# Refining a minibinder against TsaE

The target is TsaE, a tRNA threonylcarbamoyladenosine biosynthesis protein from a Candidatus Saccharibacteria bacterium.

Target sequence: MEHMCTEKTWQMQSTSSADTEALGERVGARLKGGEVLELLSDLGGGKTTFVRGLARGAGSTDAVASPTFTISREYRASKYTIVHFDFYRLDEPGIIAEELREVINDPLSVVVIEWGDIVQDVLPQQRLSLHIAQTGDETRDITCQYAPELAYLLAGEKQ

Starting binder, 86 residues in three helices: GLTEADKKKIEEILRIVKRQLDYAKEDLKEFDDLEEIDAAEKQFKIFMKRMYRMASPEEQEEIREDFEKLDKMRREIFDAARRRLQ

Here is the predicted structure of the unmutated complex.
């Protein structure tokens, strides 16, 4: 039902960084450009591991790492660019919120956001939120909440 | 002329770039790979261009000298990081 107000939820257990990276790769292969992905976890929870898979699945050969002092990094794919933001060191978004808004509205960009608490009012409702909860040394519970229009990113994934 | 909102905006642009340069100076001490230093500088240049483009042409002229100083500081910080590995 195109007008349902309920977001979809999908879950998996990841038993290793390789599992988390493989999920990223499968999602990356399904990107079309213009998507917004929000990543939530504690420090070292696997967000950058997921992005490494995502960039590879999208066909990028660029090196993936946490943006750190650059606030963002770009990973070029053939039809779009993944713009990976990390707001860990920012207290307030300021003018960065304006930059983020421009990138979010660019259909040739895929926006991935780590530590997005300070930019929540900029994030569109049409996004995928991926939550990684540590359950052991190598194990994680991964939960995706997403608008029905983004279900294709998880097509073929088991519940 | 520039409004008070315009002045606040360009002051914020300069402040954010300067703060990120300070972080880079500290974080680059942990880098041990020239390729990663070069990649990080490429990304920093992209970041600086984006920040500059947030300013209108009039605002850009107002901060041109300050931005040139920040650009020089970026070069100095990254050059020093590369020299450390030599």

The site on the target spans loops bearing Phe69, Thr70, Ile71, Arg89 and Leu90, a strand bearing Ser72 to Glu74, and a helix bearing Ile95, Ile96, Glu98 and Glu99. All structures and binding effects here are computed, not measured. Each candidate is built on and compared with the reference, the best design so far.

## Candidate 1: F44Y

With F44Y, the binder is predicted to grip the target far worse. Phe44, on binder helix 2, rests against target Phe69 and Thr70, while the tyrosine version cannot be placed reliably on the target. The added hydroxyl may not fit a spot suited to a plain phenyl ring. The starting design remains the reference.

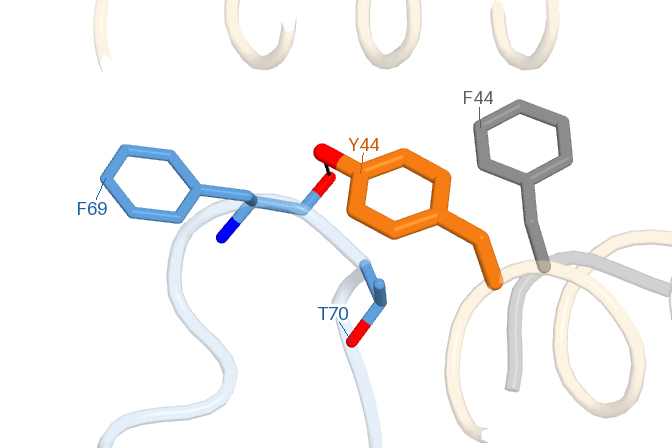
F44Y with target Phe69 and Thr70, showing the old side chain in gray, the new one in orange and target residues in blue. The close-ups each come from a single predicted structure, whose polar contacts are dashed; the description keeps to bonds found in a majority of the models.

## Candidate 2: Y23W

Y23W makes predicted binding stronger. On binder helix 1, Tyr23 touches only target Arg89, whereas tryptophan also reaches Phe69 and Leu90. Its larger ring system plausibly bridges the two loops. Elsewhere some packing is lost, and binder Lys42 gains a salt bridge to target Asp62. Y23W is carried forward.

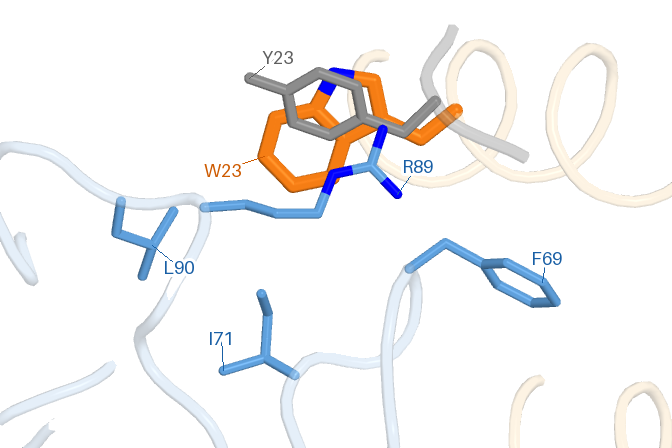
Y23W with target Phe69, Ile71, Arg89 and Leu90.

## Candidate 3: I46R

I46R leaves the modelled hold looser than that of the reference. Ile46, on binder helix 2, lies against target Glu74. Arginine keeps that contact and adds a salt bridge, but also comes close to target Arg76. Repulsion between the positive charges may outweigh the new pairing, so a charge is best judged against all its neighbors. Ile46 stays.

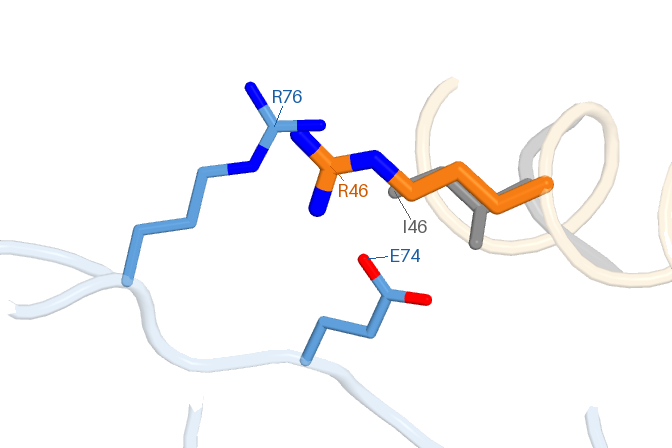
I46R with target Glu74 and Arg76.

## Candidate 4: W23Y and K69R

Computed against the reference, W23Y with K69R is negative for binding. Back as tyrosine, binder residue 23 keeps target Arg89 but loses Phe69 and Leu90. Binder residue 69, on helix 3, makes no lasting contact in either form. The result agrees with candidate 2, though K69R is not tested alone. Neither substitution is kept.

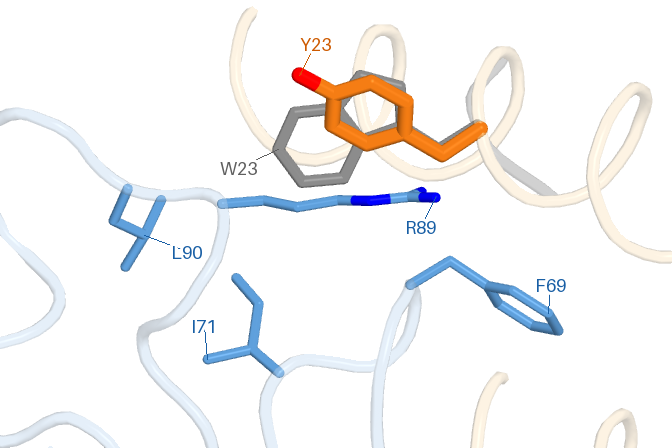
W23Y with target Phe69, Ile71, Arg89 and Leu90.

## Candidate 5: I16L

With I16L, the binder is expected to hold the target about as firmly. Ile16, on binder helix 1, grazes target Ile95 and Ile96, while leucine settles against Ile96. Moving the branch of this nonpolar side chain alters the packing without evident benefit, and the reference stands.

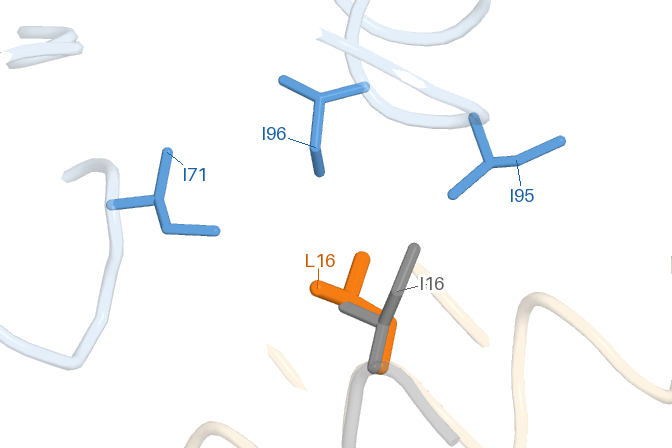
I16L with target Ile71, Ile95 and Ile96.

## Candidate 6: F47Y and M54A

The predicted verdict on F47Y with M54A is essentially unchanged binding. Both sit on binder helix 2. Phe47 only brushes target Thr70, whereas tyrosine lies against Thr70, Ser72 and Ile96. Alanine gives up the contacts of Met54 with target Ile95, Glu98 and Glu99. A gain may offset a loss, or both may matter little. Neither is kept.

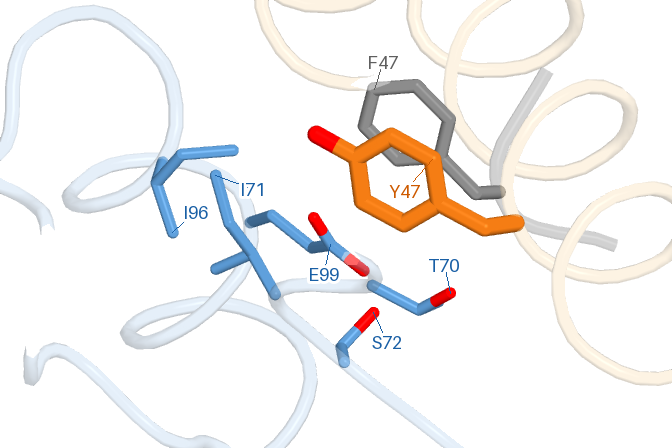
F47Y with target Thr70, Ile71, Ser72, Ile96 and Glu99.

## Candidate 7: E59M

With E59M, the modelled binder grips the target better. Residue 59, on binder helix 3, has no sustained target contact as glutamate or methionine, so its contacts do not explain the gain. A salt bridge does appear between binder Lys9 and target Glu98, and the effect may be indirect. E59M joins Y23W in the reference.

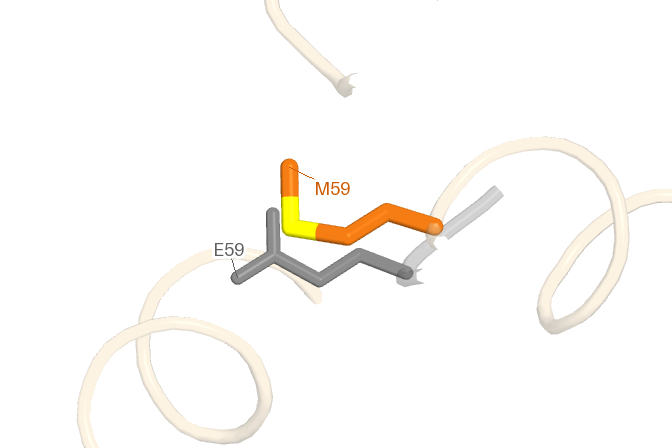
E59M, with no target residue near enough to be drawn.

## Candidate 8: R50Q

R50Q makes predicted binding far weaker. Arg50, on binder helix 2, hydrogen-bonds to target Ser72 and forms salt bridges with Glu74 and Glu99. The glutamine version yields no dependable model of the complex. Shorter and uncharged, glutamine probably cannot link those two acidic side chains. Arg50 stays.

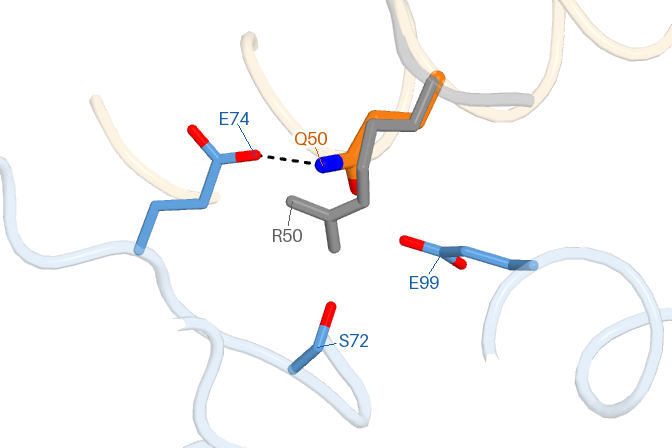
R50Q with target Ser72, Glu74 and Glu99.

## Candidate 9: D27E

D27E loosens the computed hold on the target. Asp27, on binder helix 1, touches target Phe69 and forms a salt bridge with Arg89. Glutamate, one carbon longer, keeps Phe69 but trades the bridge for contact with target Pro67 and hydrogen bonds to Thr68. These apparently do not repay the loss, and the substitution is dropped.

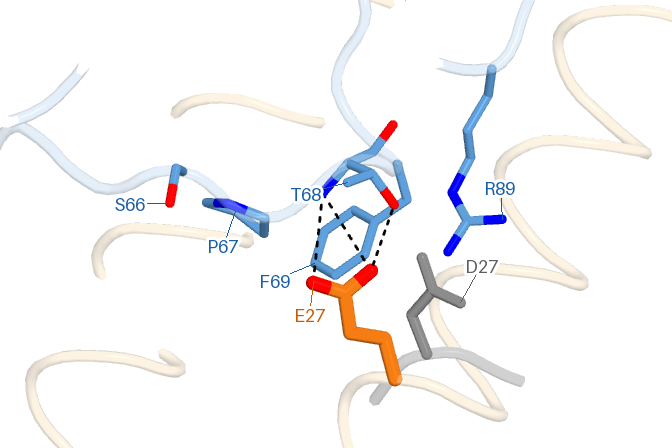
D27E with target Ser66, Pro67, Thr68, Phe69 and Arg89.

## Candidate 10: M54K and F78T

Computed against the reference, M54K with F78T is strongly negative for binding. Binder Met54 lies across target Ile95, Glu98 and Glu99, and Phe78, on binder helix 3, meets target Phe69. The candidate has no trustworthy bound arrangement. Both substitutions replace nonpolar side chains with more polar ones, and either could disturb packing. Neither is kept.

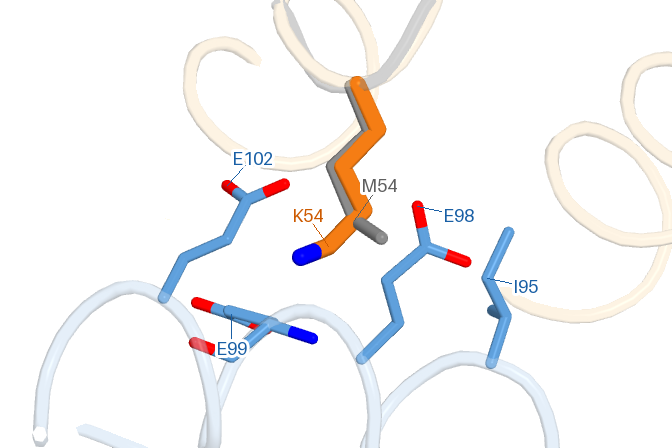
M54K, laid onto the earlier design's pose, with target Ile95, Glu98, Glu99 and Glu102.

## Candidate 11: I16L and R64A

With I16L and R64A, the binder is predicted to hold the target far more firmly. Binder residue 16 shifts from target Ile95 to Ile71 and Ile96, while residue 64, on binder helix 3, has no lasting contact before or after. Binder Trp23 exchanges target Leu90 for Ile71, and binder Gln20 gains a hydrogen bond to the backbone of target Thr70.

Helix 1 may now sit better, but I16L alone made little difference earlier and R64A is not tested alone, so neither can take the credit. Both are carried forward.

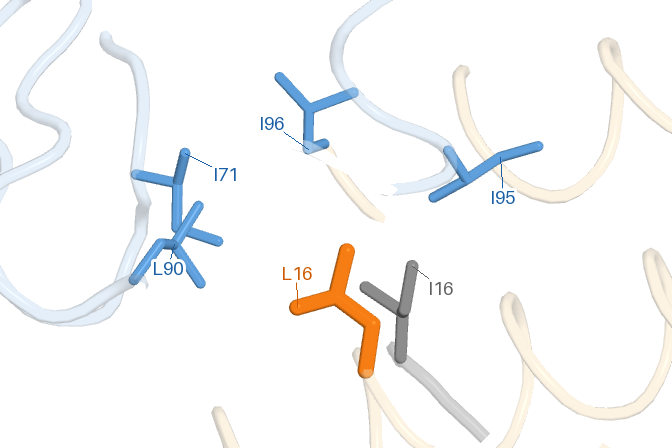
I16L with target Ile71, Leu90, Ile95 and Ile96.

## Candidate 12: F44M

The computed verdict on F44M is greatly reduced binding. Methionine at binder position 44 still meets target Phe69 but loses Thr70, as do binder Gln20 and Gln43. Taken with F44Y, this suggests that the position needs the shape of phenylalanine as well as its nonpolar character. Phe44 stays.

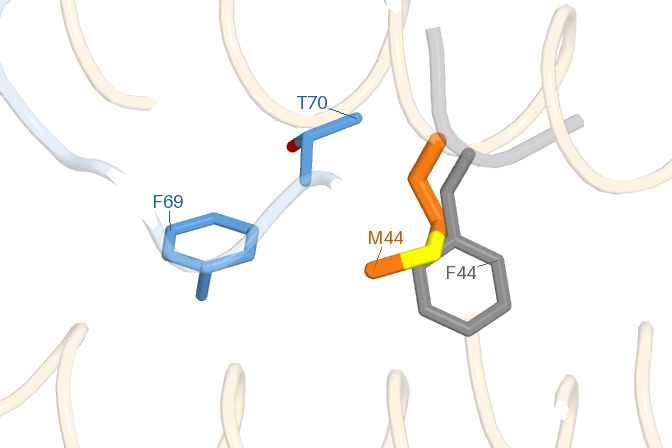
F44M with target Phe69 and Thr70.

## Candidate 13: E12Q

With E12Q, the predicted grip is about the same. Glu12, on binder helix 1, hydrogen-bonds to the backbone of target Ile95, a residue that glutamine only skims. The bond may be worth little because water can replace it. The reference is unchanged.

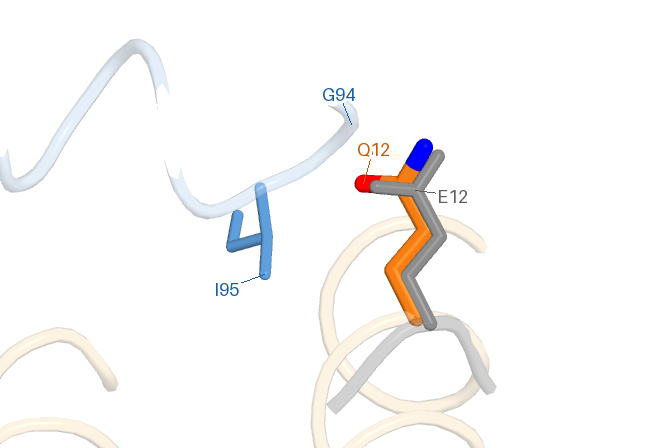
E12Q with target Gly94 and Ile95.

## Candidate 14: E36M

E36M makes modelled binding weaker. Glu36, on binder helix 2, scarcely reaches target Ala65, and methionine finds no stable partner. Farther away, binder Gln20 swaps its hydrogen bonds to the backbone of target Phe69 and Thr70 for one to Ile71. The local contacts explain little, so the cost may be indirect. Glu36 stays.

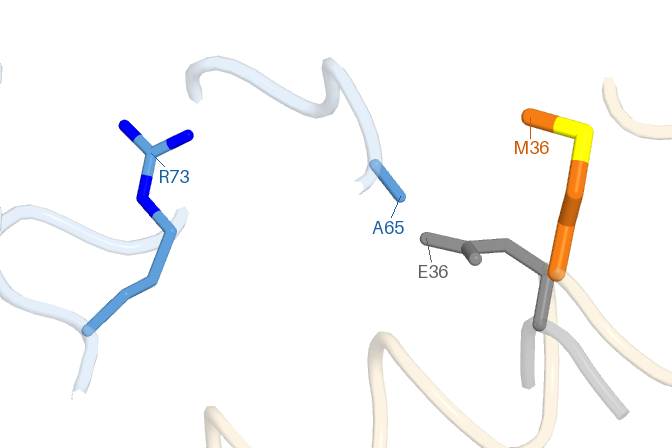
E36M with target Ala65 and Arg73.

## Candidate 15: W23Y and F44M

W23Y with F44M leaves the predicted hold far looser than that of the reference. Binder residue 23 loses target Phe69 and Ile71, and binder residue 44 again loses target Thr70. F44M alone already causes a large drop, so the share due to W23Y is unclear. Both are discarded.

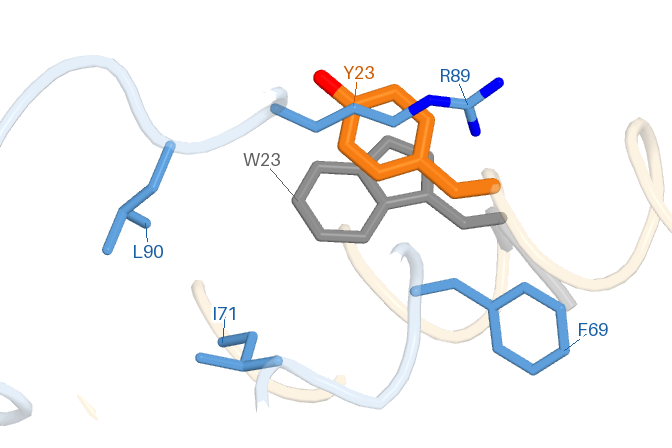
W23Y with target Phe69, Ile71, Arg89 and Leu90.

## Candidate 16: E12N

Computed against the reference, E12N is roughly flat for binding. The shorter, neutral asparagine loses the hydrogen bond from binder Glu12 to the backbone of target Ile95 and keeps only a glancing contact. Again that bond seems dispensable, and the reference stands.

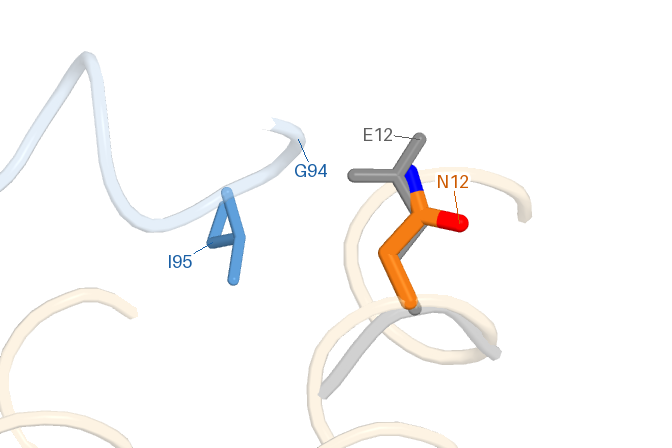
E12N with target Gly94 and Ile95.

## Candidate 17: E12P

With E12P, the binder is expected to hold the target about as firmly. Proline also gives up the hydrogen bond and just brushes target Ile95. It often disrupts helices because it lacks a backbone amide hydrogen, and the contacts do not explain why it is tolerated here. Glu12 is retained.

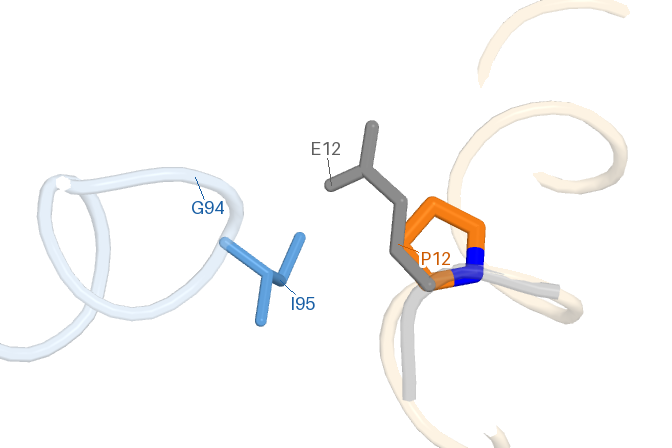
E12P with target Gly94 and Ile95.

## The resulting design: I16L, Y23W, E59M and R64A

The best design overall is candidate 11. It is predicted to bind far better than the start, with a confidently modelled interface.

Final sequence: GLTEADKKKIEEILRLVKRQLDWAKEDLKEFDDLEEIDAAEKQFKIFMKRMYRMASPEMQEEIAEDFEKLDKMRREIFDAARRRLQ

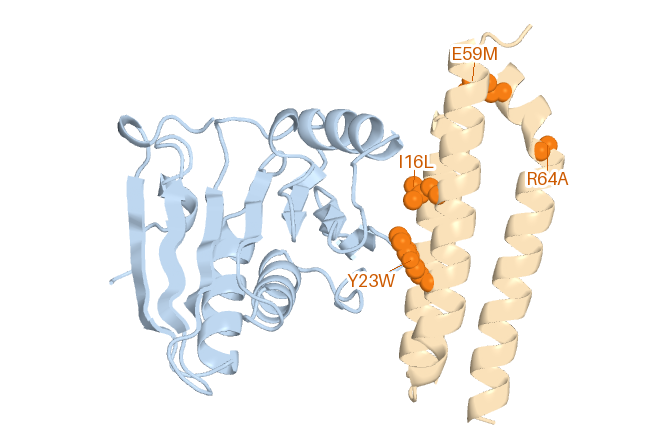
The whole final complex, with the target in pale blue, the binder in pale orange and side chains that differ from the start as orange spheres.

## What this target wants from a binder

The predictions favor a largely nonpolar cradle around target Phe69, including binder Trp23, Leu28, Phe31, Phe44 and Phe78. Tryptophan does better than tyrosine at binder position 23, and phenylalanine does far better than tyrosine or methionine at 44. Nearby, binder Leu16, Phe47, Met51 and Met54 cover the patch formed by target Ile71, Ile95 and Ile96.

Among polar contacts, they favor arginine at binder position 50, between target Glu74 and Glu99, and the short aspartate at binder position 27, facing target Arg89. Binder position 12 tolerates every replacement tried. Positions outside the interface can matter too: the models favor binder Met59, and Ala64 in combination with Leu16.

On the binder, the predictions argue against glutamine at 50, glutamate at 27, methionine at 36, lysine at 54 together with threonine at 78, and arginine at 46, where it sits beside the like charge of target Arg76.